Designing a nanobody against a bacterial phosphatase domain

The surface covered by this nanobody spanned helices, strands and neighbouring loops of a phosphotyrosine protein phosphatase I domain-containing protein from an Acidobacteriota bacterium. All structures and outcomes were computed, and none was confirmed by experiment.

Target sequence: MKEILFLCQHGGAKSVIAASHFNRVAAERGLPFVATAAAAEDPYDTVPAPVADYLHREGTDVRELTPHHVAPEEIETAARIITIGCDLSGAHERWDDVPAASEDLEGSVVAIRRHVERLAEDLDGDR

Starting binder: EVQLVESGGGVVQPGGSLRLSCVASRINLAYNSMAWYRQTPGNQRDWLATIATRGRENYADSVKGRFTVSRDNAKNTVYLQMNSLRPEDTALYYCRDILFSYWGQGTLVTVSS

Predicted complex (target, then binder):
């Protein structure tokens, strides 16, 4: 099982949406990957309510979870590191065309789902 | 805040069975993907099984057909049923919340004659 690391600035929105969608797609397709979300900068204390509500409607509950700042071990062990509107030296991919979830949650979700689908397609082709 | 507590480890003979439990607090297992890992001294944690929010299960080739992951939402508990145990299954067994990577403390399984 290989690790995908999704990062956004505060770890509470775009990265969580991406990791949640990826984990669902990977499980459905039998891909040997799991995804974790983290913050590249200062993490939020909680996942913002609009994001948590969206994910709950999709079958994922993050309301009691706390975003964390990315750990060096997570960077070192990840097979892929993907940044979403933030920077990390050594990231494998950057998704810079995703609107801020606080400004356009629906647009953020659509963009993230498209990127996740392409990523899953690429990983499936590599196996 | 979020805590995962594994239990059910112990000493068992080769060919035996054990059921491990992972009880979660502050996280609803019906709505979160969970995984089981194991670790031997001096090695990285090895993935064994994943149970997704929609109930889909995935297994490492080394445990397919012998181990079964399951979930009891009423008890907020994930299980690992381990059958046909072998000495090489001796390890510390962990459960994990995948999305934010919370880990339990582990429960020890020893398979020896």
């Amino acid at each position: 099982m290989k690790e995908i690391l999704f990062l956004c600035q505060h770890g509470g929105a775009k990265s969580v949406i991406a990791a949640s969608h990826f984990n669902r797609v990977a499980a459905e397709r039998g891909l040997p990957f799991v995804a974790t979300a983290a913050a590249a900068e200062d993490p939020y204390d909680t996942v913002p309510a609009p994001v948590a509500d969206y994910l709950h409607r999709e079958g994922t509950d993050v309301r009691e979870l706390t975003p964390h700042h990315v750990a060096p071990e997570e960077i070192e062990t990840a097979a892929r590191i993907i940044t979403i509107g933030c920077d990390l030296s050594g990231a494998h991919e950057r998704w810079d065309d995703v609107p801020a979830a606080s400004e356009d949650l629906e647009g953020s979700v659509v963009a993230i789902r498209r990127h996740v689908e392409r990523l899953a397609e690429d990983l499936d082709g590599d196996r | 805040e979020v805590q995962l507590v594994e239990s059910g480890g112990g000493v068992v003979q080769p060919g035996g069975s054990l059921r491990l439990s992972c009880v979660a607090s502050r996280i609803n297992l019906a709505y979160n993907s969970m995984a089981w890992y194991r670790q031997t001294p001096g090695n990285q944690r090895d993935w064994l099984a994943t149970i997704a929010t929609r109930g889909r299960e995935n297994y490492a080739d080394s445990v397919k057909g012998r181990f079964t992951v399951s979930r009891d939402n009423a008890k907020n508990t994930v299980y690992l049923q381990m059958n046909s145990l072998r000495p090489e299954d001796t390890a510390l067994y962990y459960c994990r919340d995948i999305l934010f990577s919370y880990w339990g403390q582990g429960t020890l399984v020893t398979v020896s004659s």

Residues were numbered sequentially along each chain, without an antibody numbering scheme. Every swap was made in the binder, on the running best.

Round 1. F100Q replaced a CDR3 ring that lay against target V16, A37, V47, L65, T66 and P67. Applied to the running best, the swap was predicted to disfavor binding. Glutamine reached only L65, and binder I27 lost its contact with that residue. A polar amide probably suited this largely hydrophobic pocket poorly.

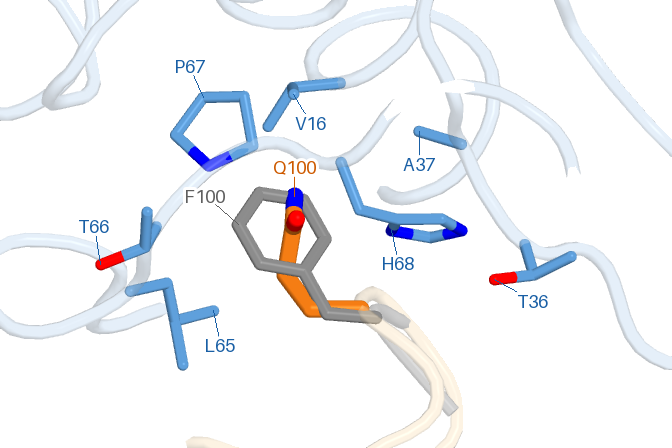
F100Q near target V16, A37 and L65 to H68, with the old side chain gray, the new one orange and target residues blue. The close-ups each come from a single predicted structure, whose polar contacts are dashed; some don't hold up in repeat predictions, and the text doesn't count them.

Round 2. E57T changed a CDR2 residue with no steady target contact. So edited, the binder was expected to bind more strongly, and it became the running best. Threonine made no steady contact either, but binder R54 gained a salt bridge to target E28, and binder R56 settled against target A27. Removing a nearby negative charge may have freed these arginines to engage the target.

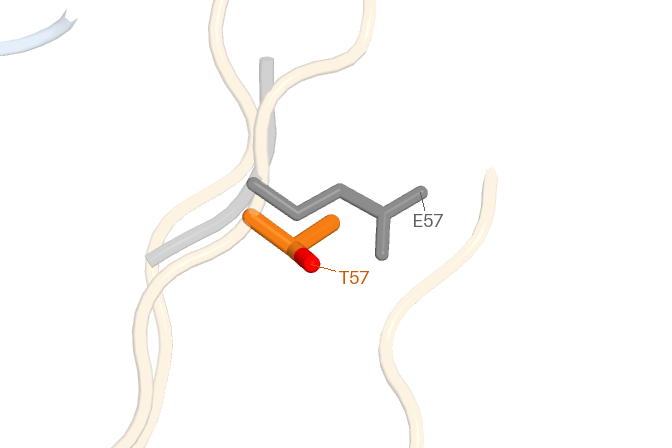
E57T, with no target residue close enough to be drawn.

Round 3. R96L removed a CDR3 arginine that formed a salt bridge with target E3 and a hydrogen bond with target T36. The variant's predicted affinity was far lower than that of the running best. It could not be placed reliably on the target. Leucine could supply neither interaction, which suggested that the arginine helped anchor the loop.

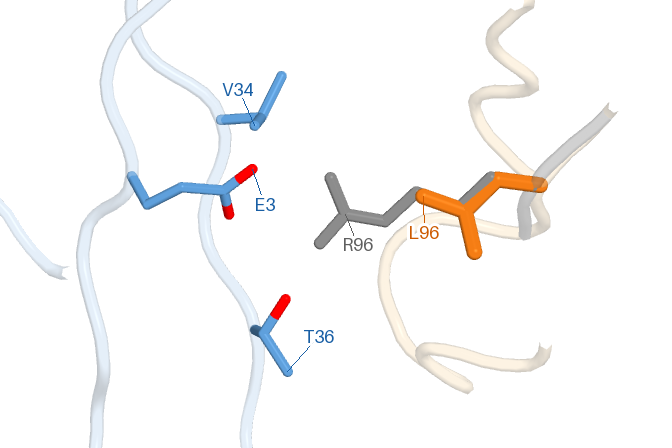
R96L, laid onto the earlier design's pose, near target E3, V34 and T36.

Round 4. S101Y enlarged a CDR3 serine that only grazed target T36 and E74. With this swap, the binder was modelled as binding far less avidly. Its position on the target was uncertain, so no new contacts could be read. The ring may have been too bulky for the site.

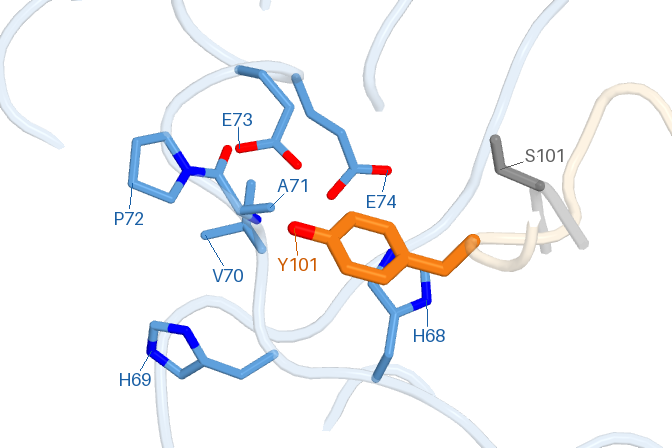
S101Y, laid onto the earlier design's pose, beside target H68 to E74.

Round 5. Y31D replaced a CDR1 tyrosine that rested on target H56, G59, T60 and D61, with a backbone hydrogen bond to D61. Weaker binding was computed for this swap. Aspartate kept only T60 and D61, lost the hydrogen bond and brought its negative charge close to that of D61. Reduced coverage and repulsion probably both contributed.

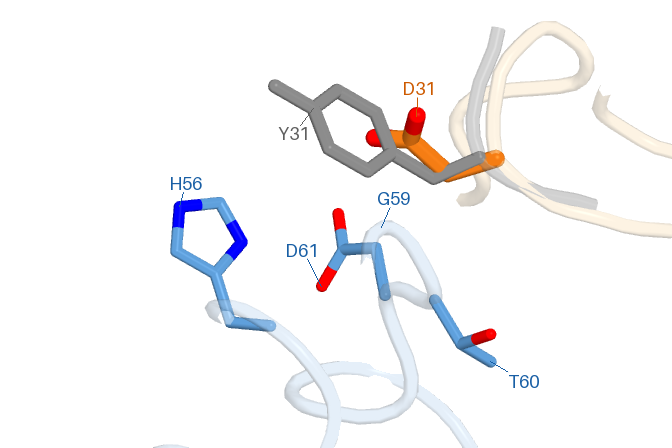
Y31D beside target H56, G59, T60 and D61.

Round 6. A52F enlarged a CDR2 alanine that scarcely reached target A27. Applied to the running best, it favored binding in the prediction and was carried forward. The ring packed against target A27 and V34, apparently filling spare room with nonpolar surface. Binder R56 also gained a hydrogen bond to the backbone of target E28, and binder N58 met target M1.

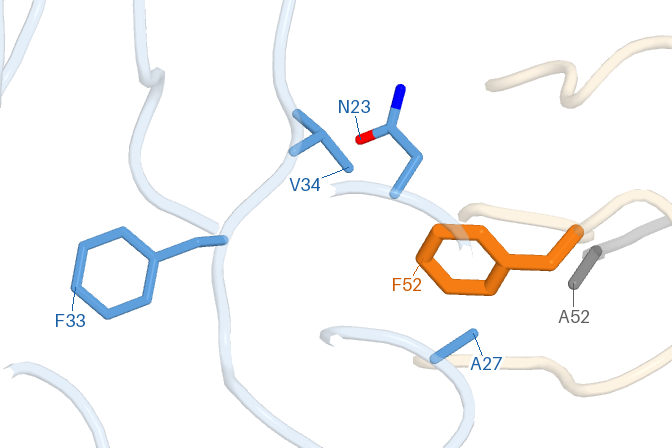
A52F among target N23, A27, F33 and V34.

Round 7. R26H and T53H came together. In CDR1, R26 had packed against target E64 and formed a salt bridge with it; in CDR2, T53 had only brushed target G59. The edited binder was expected to bind less strongly. H26 still touched E64 but without the salt bridge, while H53 hydrogen-bonded to the backbone of G59. The cost could not be assigned to either swap alone.

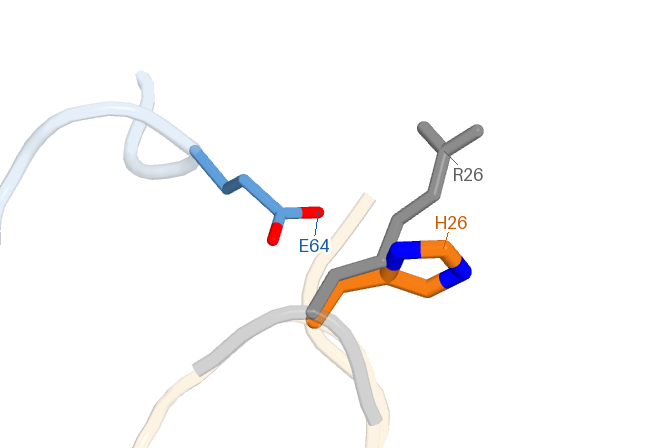
R26H beside target E64.

Round 8. Y31L was paired with Y102A. Y31 had covered target H56 and G59 to D61, while Y102 in CDR3 had leaned on target L65 and hydrogen-bonded to the backbone of T66. Predicted affinity fell far below that of the running best. Leucine retained only G59 and D61, without the backbone bond, and alanine held no steady contact. Binder R96 and I98 also lost hydrogen bonds to target T36. Shrinking both tyrosines probably removed too much support, though their shares were unresolved.

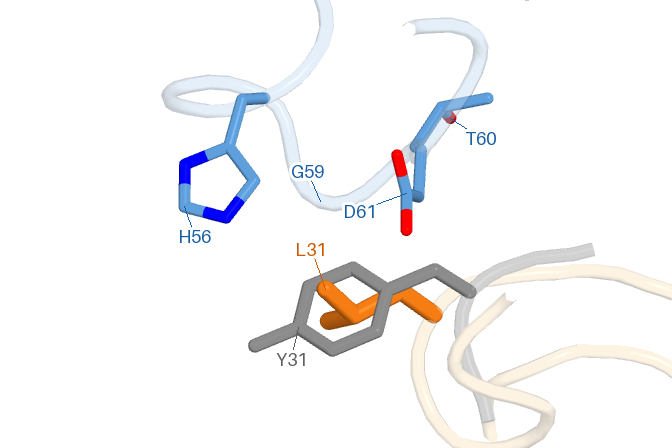
Y31L beside target H56, G59, T60 and D61.

Round 9. L99T altered a CDR3 leucine that touched target A19 and shared a backbone hydrogen bond with target A37. With this swap, the binder was predicted to bind far less avidly. The backbone bond survived, but the A19 contact vanished, and binder F100 traded target T66 for V62. Threonine was probably too short and polar to stand in for leucine.

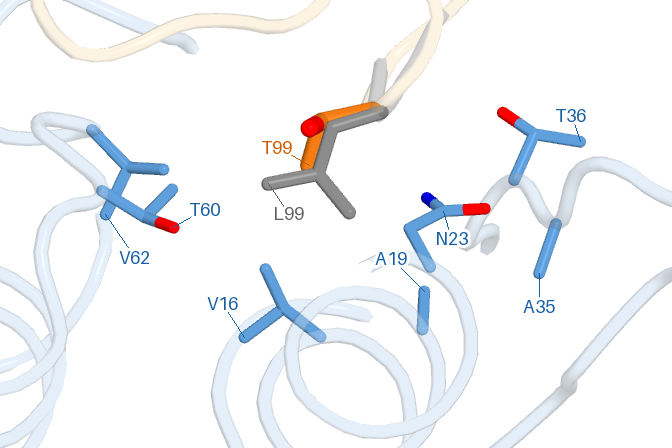
L99T near target V16, A19, N23, T36 and V62.

Round 10. R56W replaced a CDR2 arginine that lay on target A27 and hydrogen-bonded to the backbones of A27 and E28. Much weaker binding was computed. Tryptophan kept the packing but made neither bond. The flexible arginine, with its hydrogen-bond donors, likely suited the carbonyls at this helix end better than a rigid ring.

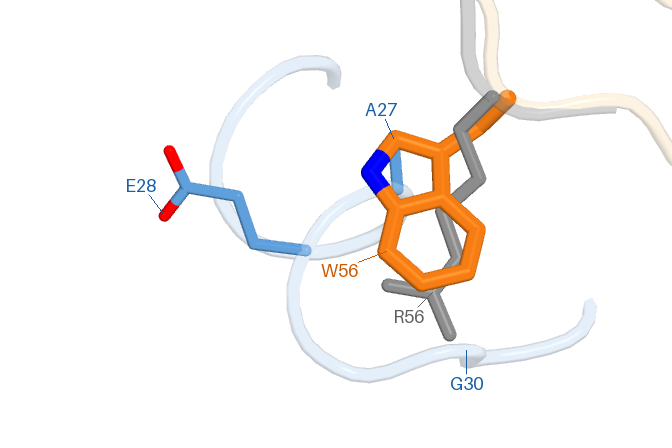
R56W beside target A27, E28 and G30.

Round 11. N32Q was combined with F100G. N32 in CDR1 had hydrogen-bonded to the backbone of target D61, while F100 had filled its pocket and made a backbone hydrogen bond to target H68. Applied to the running best, the pair was predicted to disfavor binding heavily. Glutamine preserved the D61 bond, whereas glycine merely grazed target L65, and the hydrogen bonds to target T36 disappeared. Given round 1, the emptied pocket was the likelier cause, although the swaps were not separated.

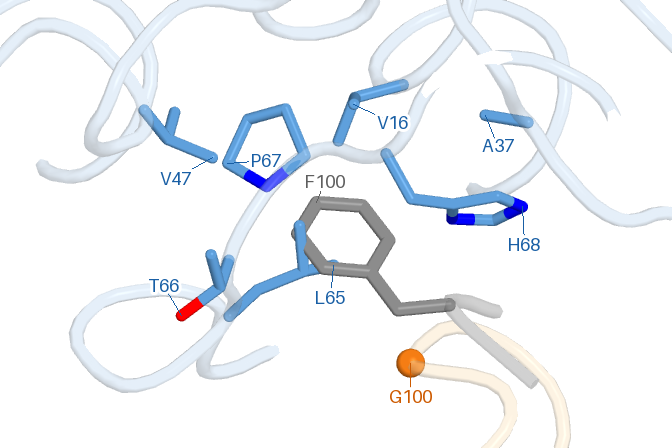
F100G near target V16, A37, V47 and L65 to H68.

Round 12. S101L replaced the serine lying lightly against target T36, H68 and E74. So edited, the binder was expected to bind much less strongly. Leucine packed against those same residues, but elsewhere binder R26, F52 and F100 lost packing with target E64, V34 and V47, respectively. Together with round 4, this suggested that bulk here pushed the binder out of position.

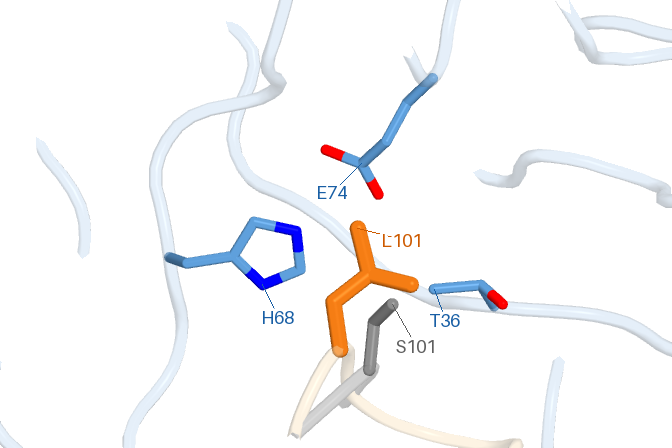
S101L among target T36, H68 and E74.

Round 13. N32Q and S33V changed adjacent CDR1 residues. N32 had bonded to the backbone of target D61, and S33 had no steady contact. The variant's predicted affinity was higher, and it became the running best. Glutamine kept the bond, valine and binder F52 packed against target N23, and binder L99 reached target V16. The added packing apparently outweighed lost hydrogen bonds to target E28 and T36, but neither swap could be credited alone.

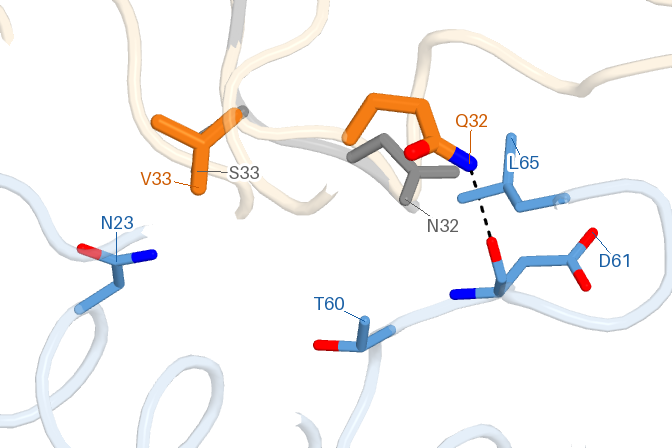
N32Q and S33V near target N23, T60, D61 and L65.

Round 14. F100S removed the ring seated among target V16, A37, V47 and L65 to P67. With this swap, the binder was modelled as binding far less avidly. Serine touched only L65, and binder F52 and L99 lost their contacts with target N23 and V16. Like glutamine and glycine, it presumably lacked the hydrophobic bulk to fill the pocket.

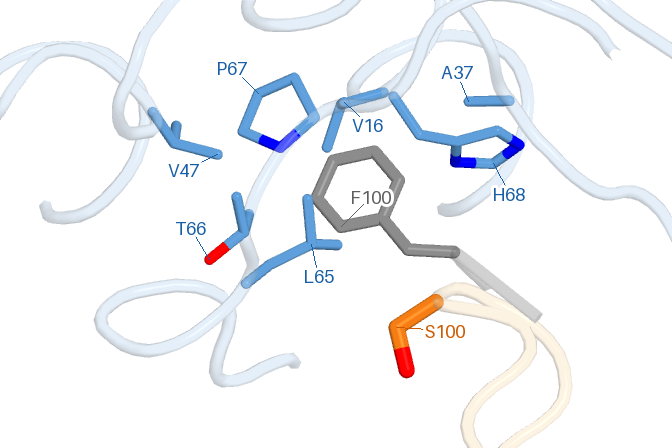
F100S near target V16, A37, V47 and L65 to H68.

Round 15. I98Y changed a CDR3 isoleucine resting on target V34. Computed binding was essentially unaltered, and the running best stayed. Tyrosine touched target T36 as well as V34, and binder F52 reached target M1. The site seemed to have room for a ring, though the extra contacts brought no clear gain.

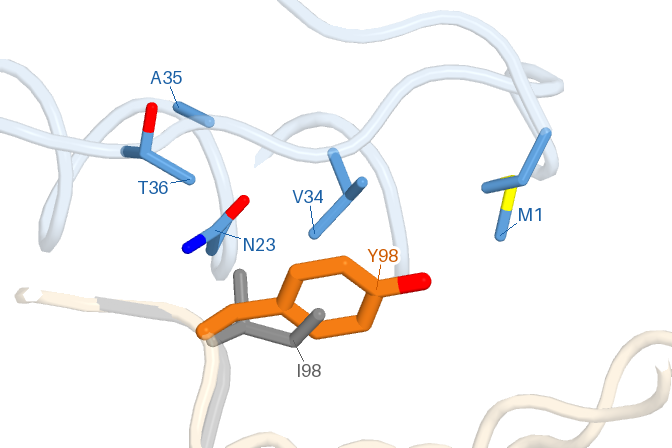
I98Y near target M1, N23 and V34 to T36.

Round 16. R26K exchanged the CDR1 arginine that formed a salt bridge with target E64. Applied to the running best, it was predicted to be roughly binding-neutral and was not kept. Lysine packed against E64 without the bridge. That bridge therefore seemed dispensable, at least while a positive charge remained.

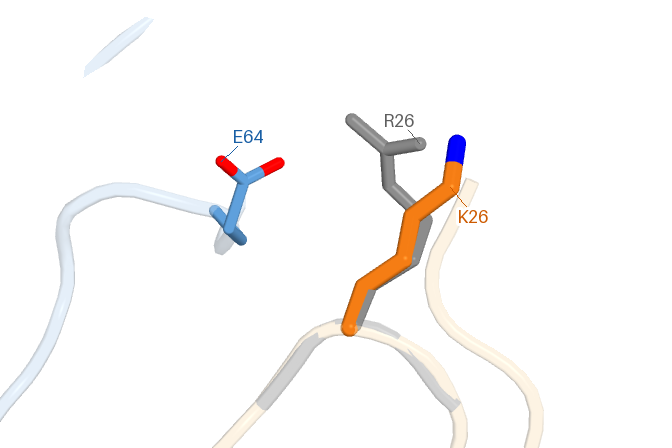
R26K beside target E64.

The best design was that of round 13, carrying N32Q, S33V, A52F and E57T. Its modelled interface was confident, and it was predicted to bind far better than the start.

Final binder: EVQLVESGGGVVQPGGSLRLSCVASRINLAYQVMAWYRQTPGNQRDWLATIFTRGRTNYADSVKGRFTVSRDNAKNTVYLQMNSLRPEDTALYYCRDILFSYWGQGTLVTVSS

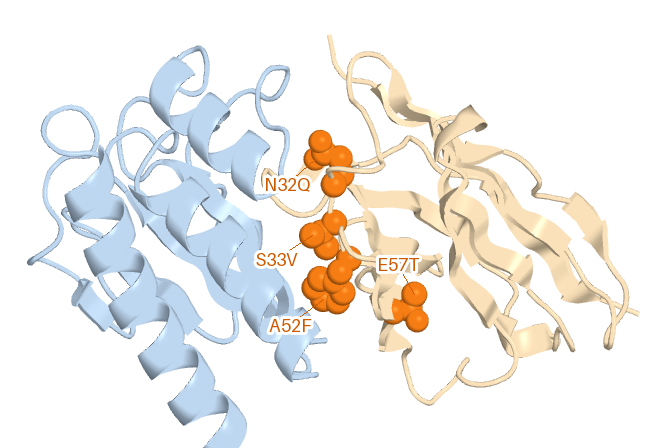
The whole final complex, with the target pale blue, the binder pale orange and side chains that differ from the start as orange spheres.

The predictions favored an interface centred on CDR3: phenylalanine at binder position 100 in the pocket of target V16, A37, V47 and L65 to P67, leucine at 99 against target V16 and A19, and arginine at 96 paired with target E3. Around this core, they favored tyrosine at 31 over the target loop bearing D61, phenylalanine at 52 against target A27 and V34, arginine at 56 bonding to the backbone of target A27, and neutral threonine over glutamate at 57. Glutamine at 32 with valine at 33 was favored as a pair, while tyrosine at 98 and lysine at 26 were tolerated. The predictions argued against small or polar residues at binder positions 99 and 100, bulk at 101, negative charge at 31, hydrophobic replacements for R56 or R96, and shrinking Y31 and Y102 together.